Side-chain changes in a minibinder against a glycoside hydrolase family 5 C-terminal domain-containing protein

A tryptophan on a β-strand, together with a tyrosine and several prolines and valines, marks the site examined here. The target is a glycoside hydrolase family 5 C-terminal domain-containing protein from Mycobacteriaceae, and the binder is a 75-residue minibinder.

Target sequence: MVYDPTQPPIGDNVNTANLETLAQPYPQVVAGTPNSWSFDNGVFQFSYSTEHADGTGAFAAGSQTTISVPTVEFPSGYQVTVTGGEVISAPNAPALIIASNAGATAVSVTVSPAATG

Starting binder sequence: DFYNFDFDVIEEKRLKHGMRMITIKHKGRFARIFLPKDFPKNPAYAYRFEGDKPPVHQPLYSYKELNDFLEEFQQ

Here is the predicted structure of the unmutated complex.
Amino acid sequence: MVYDPTQPPIGDNVNTANLETLAQPYPQVVAGTPNSWSFDNGVFQFSYSTEHADGTGAFAAGSQTTISVPTVEFPSGYQVTVTGGEVISAPNAPALIIASNAGATAVSVTVSPAATG
Amino acid sequence: DFYNFDFDVIEEKRLKHGMRMITIKHKGRFARIFLPKDFPKNPAYAYRFEGDKPPVHQPLYSYKELNDFLEEFQQ
């Protein structure tokens, strides 16, 4: 439960923080176990293992991972480098979808600004 | 502080740019938290692992939300 509920629900812990989260890329649903995560200098990097975290098996080939890629962070679009998987979403979609390749034990995704010049 | 709860911290790892990855376990359940160096200026990201279900992102925007997540997990 809440550790510090001494205040009524007043203040800025609503909406504003949510808008800031929506303004940067993040993995929404992961067909695996997230291993690394960074967003720096306009480049989002994320990797995950295709195995269940509890060691009970692996997600099937073609299992889909969804990454939110807000237009505000990539106003000229984005480009994706992926290993262990394939991009199956439309170019510059706000929801980037990766399907894992058969036999892959790890998937690595890099989202960077599209070349504009 | 992750060590003040009834769950086990089974992994703590430093990633790029001071991001901390903390893996916790309780009653056979796992969760992983990615905690940025400048938290709560940037939110933390939590994932709960429930067997073969894909983990879903849960953003944590404050120390209060982080503590709420940890307290719920130790149940």
């Amino acid at each position: 439960m809440v550790y510090d509920p001494t205040q009524p629900p007043i203040g800025d812990n609503v909406n504003t923080a949510n808008l800031e989260t929506l303004a940067q890329p993040y993995p929404q649903v992961v067909a695996g176990t997230p291993n690394s995560w960074s967003f720096d200098n306009g480049v989002f990097q994320f990797s995950y293992s295709t195995e269940h975290a509890d060691g009970t098996g692996a997600f099937a080939a073609g299992s889909q991972t969804t990454i939110s890629v807000p237009t505000v962070e990539f106003p000229s679009g984005y480009q994706v480098t992926v290993t262990g998987g394939e991009v199956i979403s439309a170019p510059n979609a706000p929801a980037l979808i990766i399907a894992s390749n058969a036999g892959a034990t790890a998937v690595s995704v890099t989202v960077s600004p599209a070349a504009t010049g | 502080d992750f060590y003040n709860f009834d769950f086990d911290v089974i992994e703590e790892k430093r990633l790029k740019h001071g991001m901390r990855m903390i893996t916790i376990k309780h009653k056979g359940r796992f969760a992983r938290i990615f905690l940025p160096k400048d938290f709560p200026k940037n939110p933390a990201y939590a994932y709960r692992f429930e067997g073969d279900k894909p983990p879903v992102h849960q953003p944590l925007y404050s120390y209060k939300e982080l503590n709420d997540f940890l307290e719920e997990f130790q149940q």

All structures and all shifts in binding come from computation, and none from experiment. At the start, the binder's strands lay aromatic side chains against target Tyr26, Pro34 and Trp37, while a binder loop pairs with the backbone of target Gln28 and Val30. Each step makes one change to the parent, the best binder so far.

Step 1. Compared with the parent, the binder carrying leucine in place of Phe34 shows a large predicted loss of affinity. The phenylalanine, on the third strand, rests against target Pro34, Asn35 and Trp37, whereas the variant cannot be placed on the target with confidence. Leucine probably lacks the broad, flat face that suits the proline and tryptophan rings.

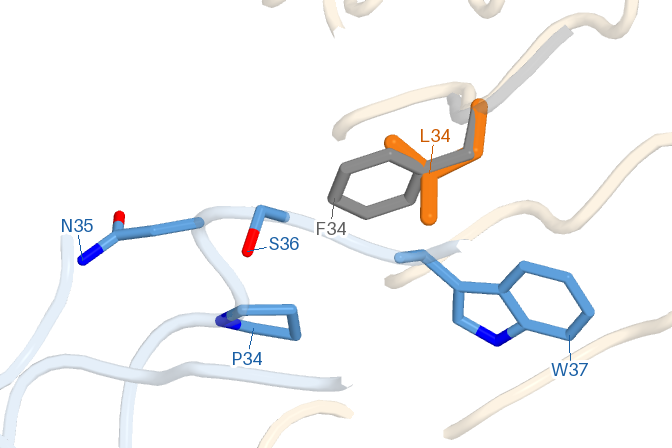
Leucine (orange) in place of binder Phe34 (gray), with the variant laid onto the parent's pose beside target Pro34, Asn35, Ser36 and Trp37 (blue). In every panel, a dashed line is a polar contact in that particular model; the discussion ignores those that don't recur across predictions.

Step 2. For the variant with leucine in place of His57, predicted affinity improves greatly. Either residue at this loop position touches target Tyr26 and Gln28 and shares a backbone hydrogen bond with the latter. Elsewhere, binder Tyr45 reaches target Leu22 and binder Pro54 leaves target Val29. A nonpolar side chain may simply sit better beside the tyrosine ring. The change is carried forward.

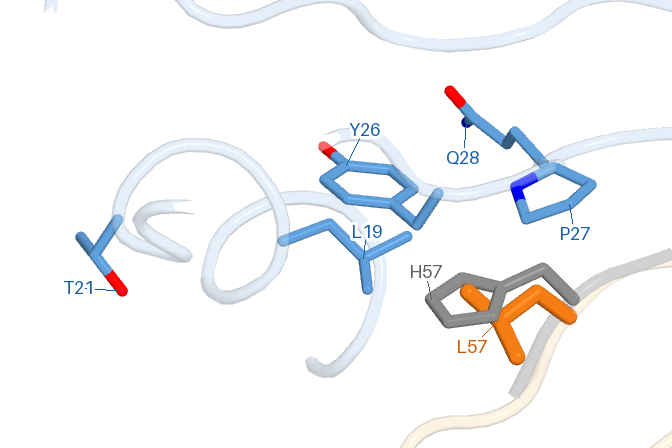
Leucine in place of binder His57, with target Leu19, Thr21, Tyr26, Pro27 and Gln28.

Step 3. With lysine installed in place of Tyr47, the design is expected to prove a far inferior binder. The tyrosine, on the fourth strand, covers target Pro34 and hydrogen-bonds to the backbone of target Pro27. No reliable pose emerges with lysine, whose flexible, charged chain is likely a poor substitute for a ring against proline.

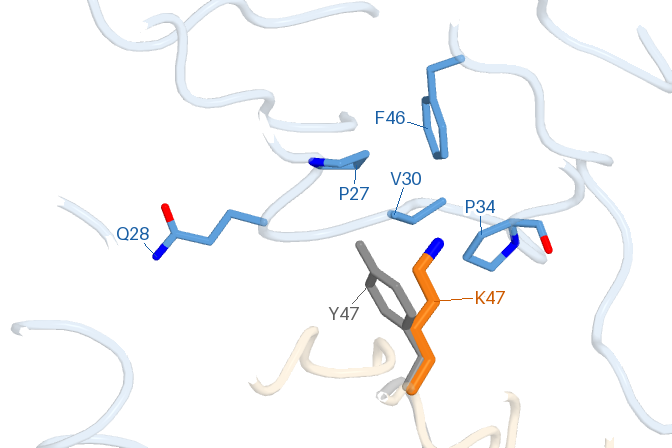
Lysine in place of binder Tyr47, laid onto the parent's pose near target Pro27, Val30 and Pro34.

Step 4. Relative to the parent, the binder carrying glutamate in place of Arg32 shows a large loss of computed affinity. From the third strand, arginine hydrogen-bonds to target Asn35 and the backbone of target Pro34; the variant's placement is uncertain. Glutamate reverses the charge and cannot donate to a backbone carbonyl, and either difference could be responsible.

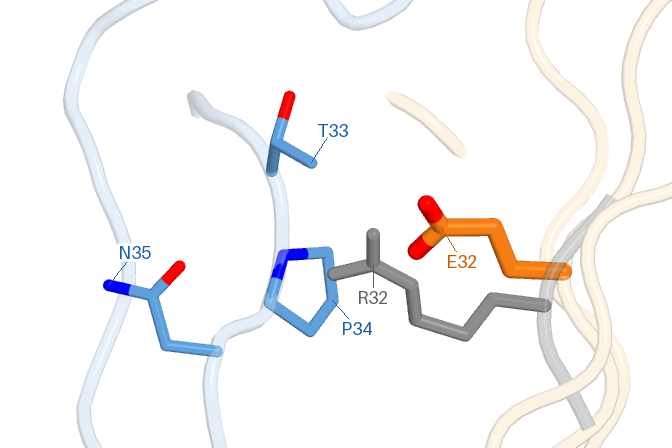
Glutamate in place of binder Arg32, with target Thr33, Pro34 and Asn35.

Step 5. For the variant with tyrosine in place of Asn67, modelled affinity holds about steady. Neither residue at this helix position makes a lasting contact with the target, so the added ring appears to have no partner. The parent is retained.

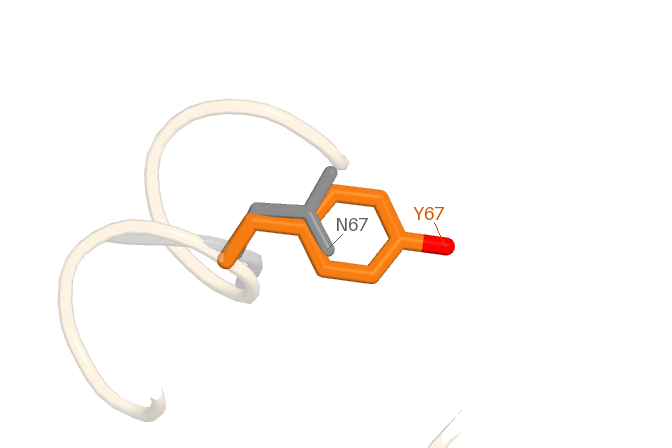
Tyrosine in place of binder Asn67, with no target residue close enough to draw.

Step 6. With lysine in place of Pro54, the design is predicted to be a superior binder. The loop proline touches only target Phe59. Lysine lies along target Val29, Val30, Ala31 and Phe59 and hydrogen-bonds to the backbone of target Gln64, a role that plausibly suits its long hydrocarbon stem and polar tip. Although binder Arg32 loses its bond to target Asn35 and binder Tyr45 leaves target Leu22, this variant becomes the parent.

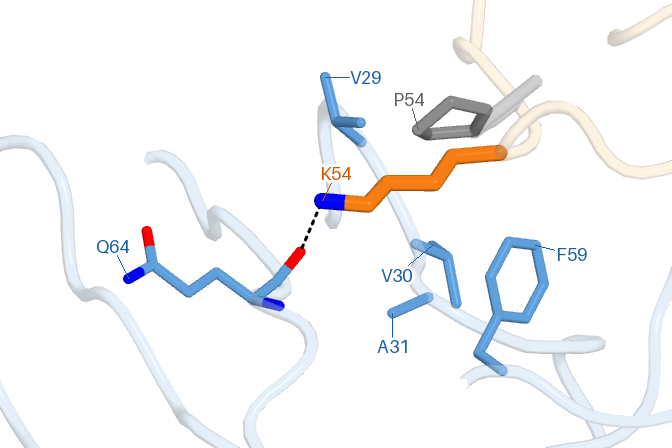
Lysine in place of binder Pro54, with target Val29, Val30, Ala31, Phe59 and Gln64.

Step 7. Against the parent, the binder carrying serine in place of Leu15 shows a predicted loss of affinity. The first-strand leucine grazes target Asn35 and Ser36, while serine holds no contact. Binder Lys16 loses its hydrogen bond to target Gln45, though the contacts lost in step 6 return. Leucine may offer a little nonpolar cover or steady its own strand.

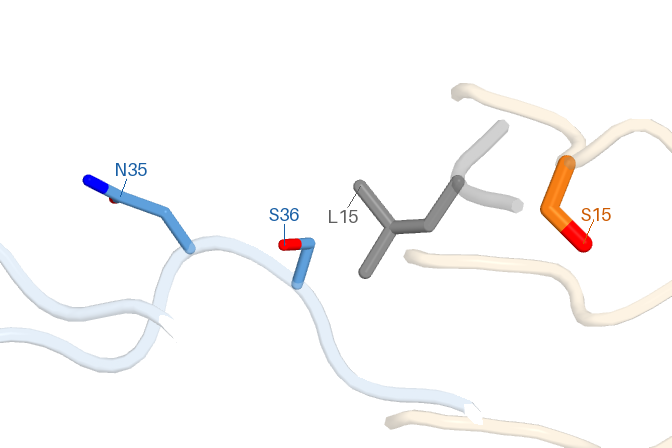
Serine in place of binder Leu15, with target Asn35 and Ser36.

Step 8. For the variant with methionine in place of Asp52, computed affinity is essentially unchanged. Both loop residues lean on target His52, suggesting that this contact needs no negative charge. The pose shifts and binder Lys16 loses its bond to target Gln45, without evident net cost. The change is not kept.

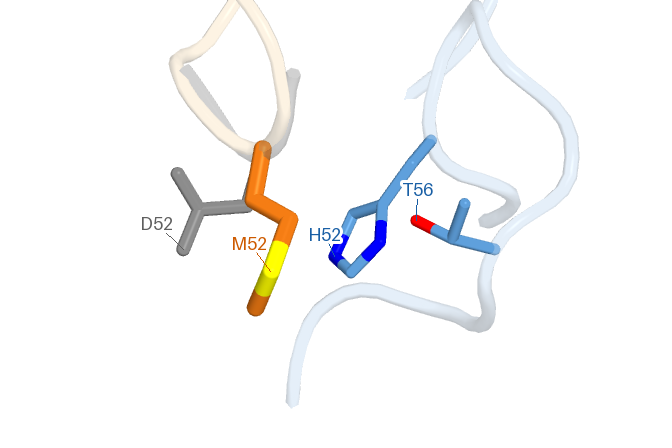
Methionine in place of binder Asp52, with target His52 and Thr56.

Step 9. With leucine in place of Gly51, the design is expected to bind less well. The loop glycine brushes target His52 and Asp54; leucine makes no stable contact, although binder Arg32 regains its bond to target Asn35. The contacts explain little, but the loop may need a backbone shape that glycine adopts more easily.

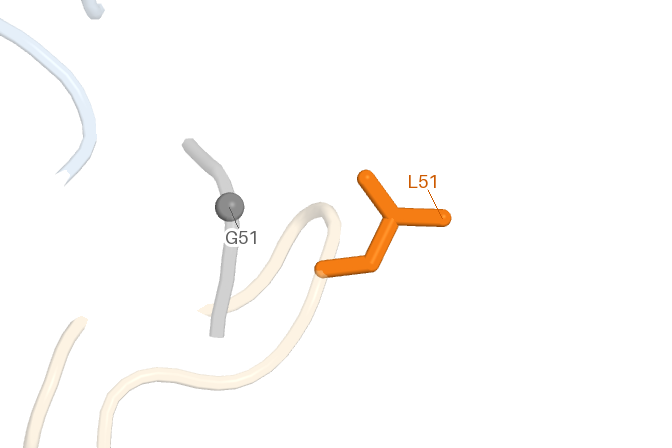
Leucine in place of binder Gly51, with the parent laid onto the new pose and no target residue near enough to draw.

Step 10. Compared with the parent, the binder carrying methionine in place of Phe49 shows about the same predicted affinity. Both fourth-strand residues meet target Ala53, and in the variant binder Pro43 and Pro59 pick up target Tyr26 and Gln24 between them. An aromatic ring seems dispensable here, but the parent stands.

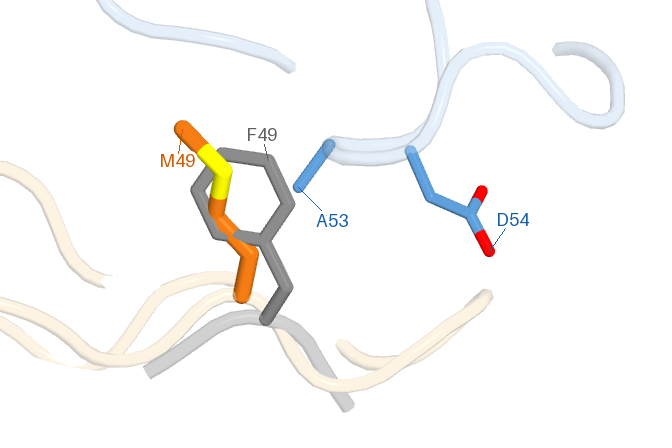
Methionine in place of binder Phe49, with target Ala53 and Asp54.

Step 11. For the variant with asparagine in place of Tyr47, predicted affinity declines sharply. The parent's tyrosine rests on target Pro34, whereas asparagine finds no steady partner. The binder shifts, and its Lys16 no longer bonds to target Gln45. A short polar amide probably cannot cover the proline.

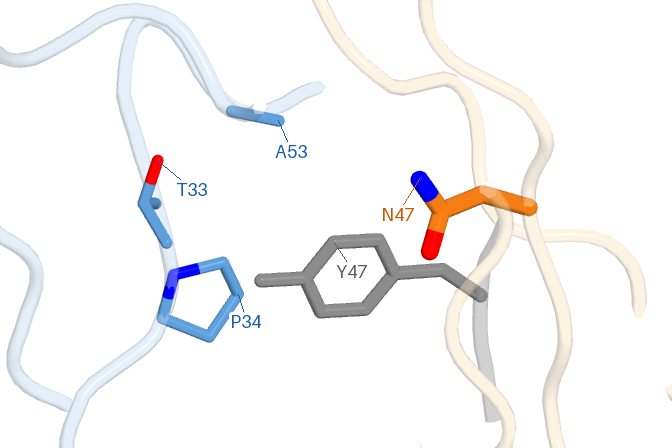
Asparagine in place of binder Tyr47, with target Thr33, Pro34 and Ala53.

Step 12. With aspartate in place of Tyr47, the design is modelled as an inferior binder. This position again lets go of target Pro34 and the pose moves. Binder Met19 and Arg32 find new contacts, while binder Lys16, His17 and Phe49 lose theirs. Positive, neutral and negative replacements all fare worse, which points to the missing ring more than to any one charge.

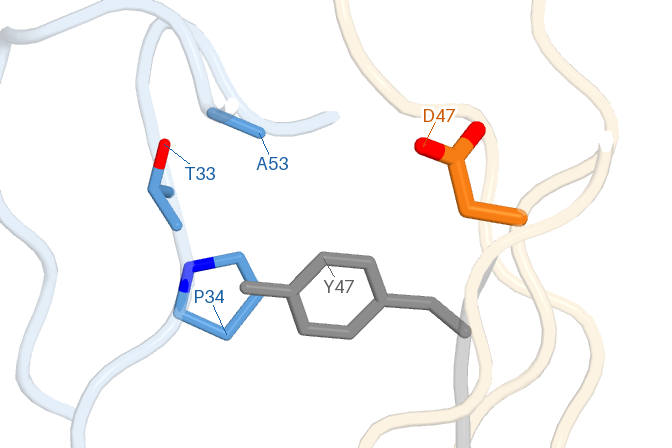
Aspartate in place of binder Tyr47, with target Thr33, Pro34 and Ala53.

Step 13. Relative to the parent, the binder carrying serine in place of Lys54 shows a loss of computed affinity. Serine only skims target Val29, Val30, Ala31 and Phe59 and makes no bond to target Gln64. A restored bond from binder Arg32 to target Asn35 does not compensate. Like proline, serine appears too short to span this patch.

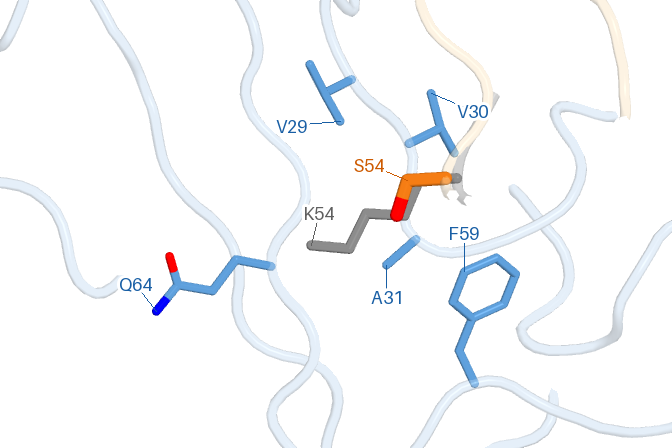
Serine in place of binder Lys54, with target Val29, Val30, Ala31, Phe59 and Gln64.

Step 14. For the variant with alanine in place of Glu65, modelled affinity falls steeply. Glutamate reaches from the helix to target Pro9, and alanine does not. The pose shifts, and the bond between binder Lys16 and target Gln45 disappears. These losses seem small for so large an effect, so the glutamate may also help position the helix.

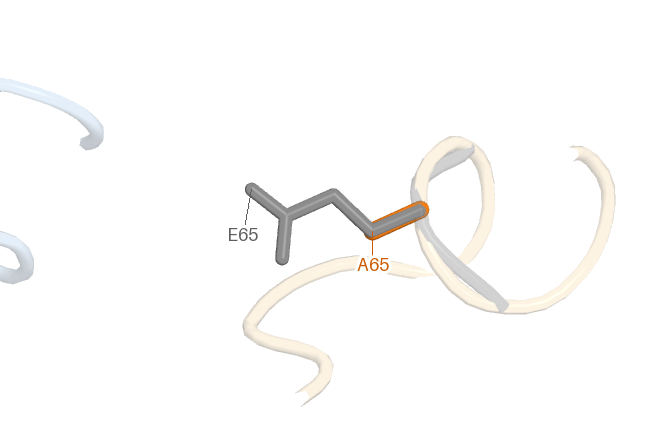
Alanine in place of binder Glu65, with the parent laid onto the new pose and no target residue close enough to show.

Step 15. With leucine in place of Phe49, the design is predicted to be a roughly equivalent binder. Leucine keeps the contact with target Ala53 in a shifted pose, where binder Pro43 and Tyr61 meet target Thr21 and binder Pro59 meets target Tyr26. The added contacts bring no clear benefit, and the change is set aside.

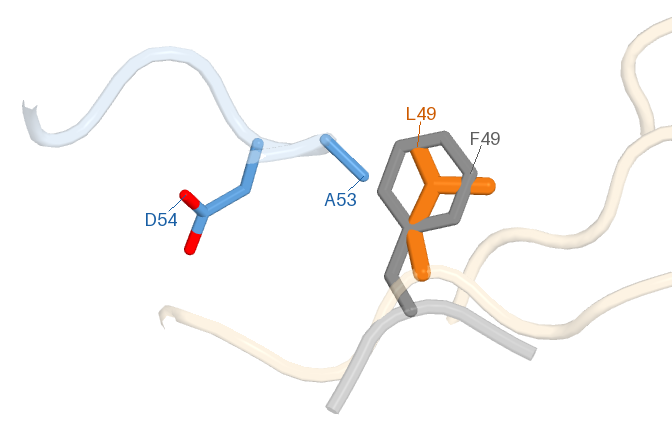
Leucine in place of binder Phe49, with target Ala53 and Asp54.

Step 16. Against the parent, the binder carrying asparagine in place of Lys64 shows a predicted loss of affinity. Neither helix residue touches the target consistently. Binder Lys16 loses its bond to target Gln45, but that is tolerated in step 8, so the contacts leave the result unexplained. Asparagine's weaker tendency to form helices is one possible cause.

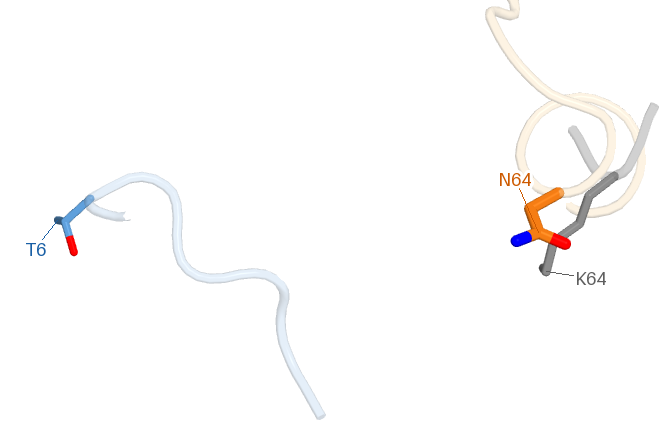
Asparagine in place of binder Lys64, with target Thr6.

Step 17. For the variant with isoleucine in place of Phe49, computed affinity improves. Isoleucine keeps the contact with target Ala53 and adds target Asp54. The pose shifts, bringing binder Pro59 onto target Tyr26 and parting binder Lys16 and His17 from target Gln45 and Asp40, respectively. Unlike phenylalanine, methionine and leucine, isoleucine branches at its β-carbon, which may favor the strand and fit this target loop more closely. The change is carried forward.

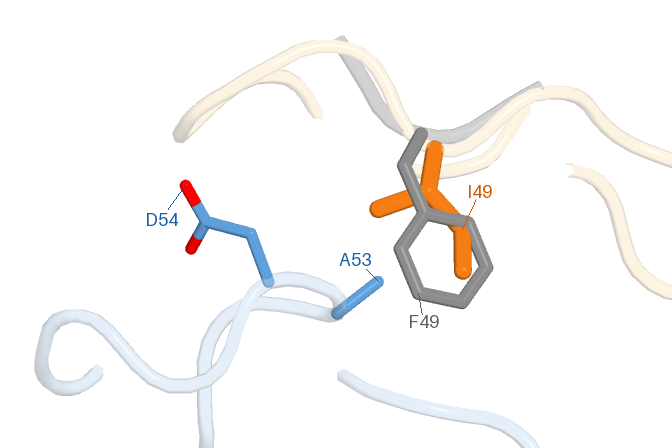
Isoleucine in place of binder Phe49, with target Ala53 and Asp54.

Step 18. With phenylalanine in place of Tyr45, the design is expected to prove an inferior binder. Both fourth-strand rings lie against target Tyr26 and Trp37, and binder Tyr61 gains a hydrogen bond to the backbone of target Leu22, so the contacts do not account for the decline. Binder Tyr45 hydrogen-bonds to target Gln24 in the starting design, hinting at a polar role for its hydroxyl, though that bond is not seen in the parent.

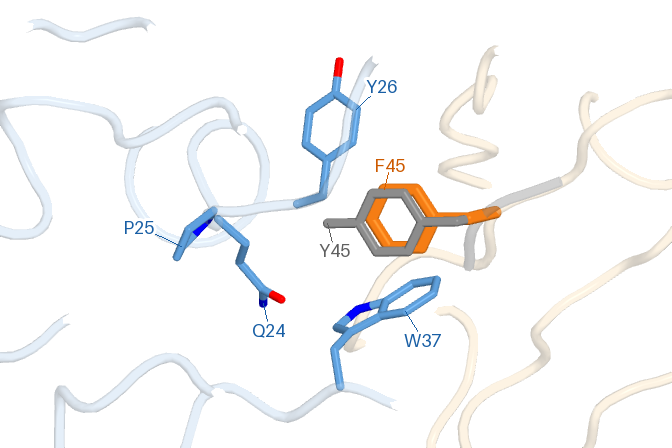
Phenylalanine in place of binder Tyr45, with target Gln24, Pro25, Tyr26 and Trp37.

The best design overall comes from step 17. It carries isoleucine in place of Phe49, lysine in place of Pro54 and leucine in place of His57. Its interface is modelled with confidence, and it is predicted to bind far better than the starting design.

Final binder sequence: DFYNFDFDVIEEKRLKHGMRMITIKHKGRFARIFLPKDFPKNPAYAYRIEGDKKPVLQPLYSYKELNDFLEEFQQ

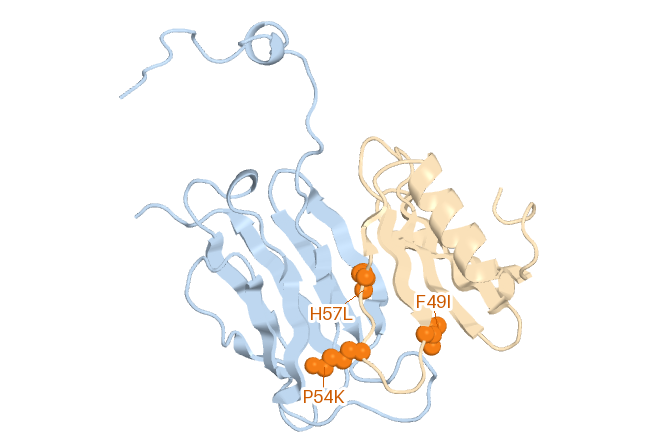
The whole final complex, with the target pale blue, the binder pale orange and the side chains that differ from the start as orange spheres.

Against this target, the predictions favor aromatic side chains over the site's own rings: binder Phe34 on target Pro34 and Trp37, binder Tyr47 on target Pro34, and binder Tyr45, hydroxyl included, on target Tyr26 and Trp37. They also favor a loop that pairs with the backbone of target Gln28 and Val30. In that loop, binder position 57 does better with nonpolar leucine, and position 54 with a long lysine that crosses the patch around target Val29 and Phe59 to reach the backbone of target Gln64. Binder position 49, facing target Ala53, accepts several hydrophobic residues, with β-branched isoleucine the best of those tried.

The predictions disfavor leucine at binder position 34, polar or charged replacements for the ring at 47, a short side chain at 54 and charge reversal at 32. They also favor keeping binder Leu15, Gly51, Lys64 and Glu65, where the replacements tried lower computed affinity even though these residues touch the target little or not at all.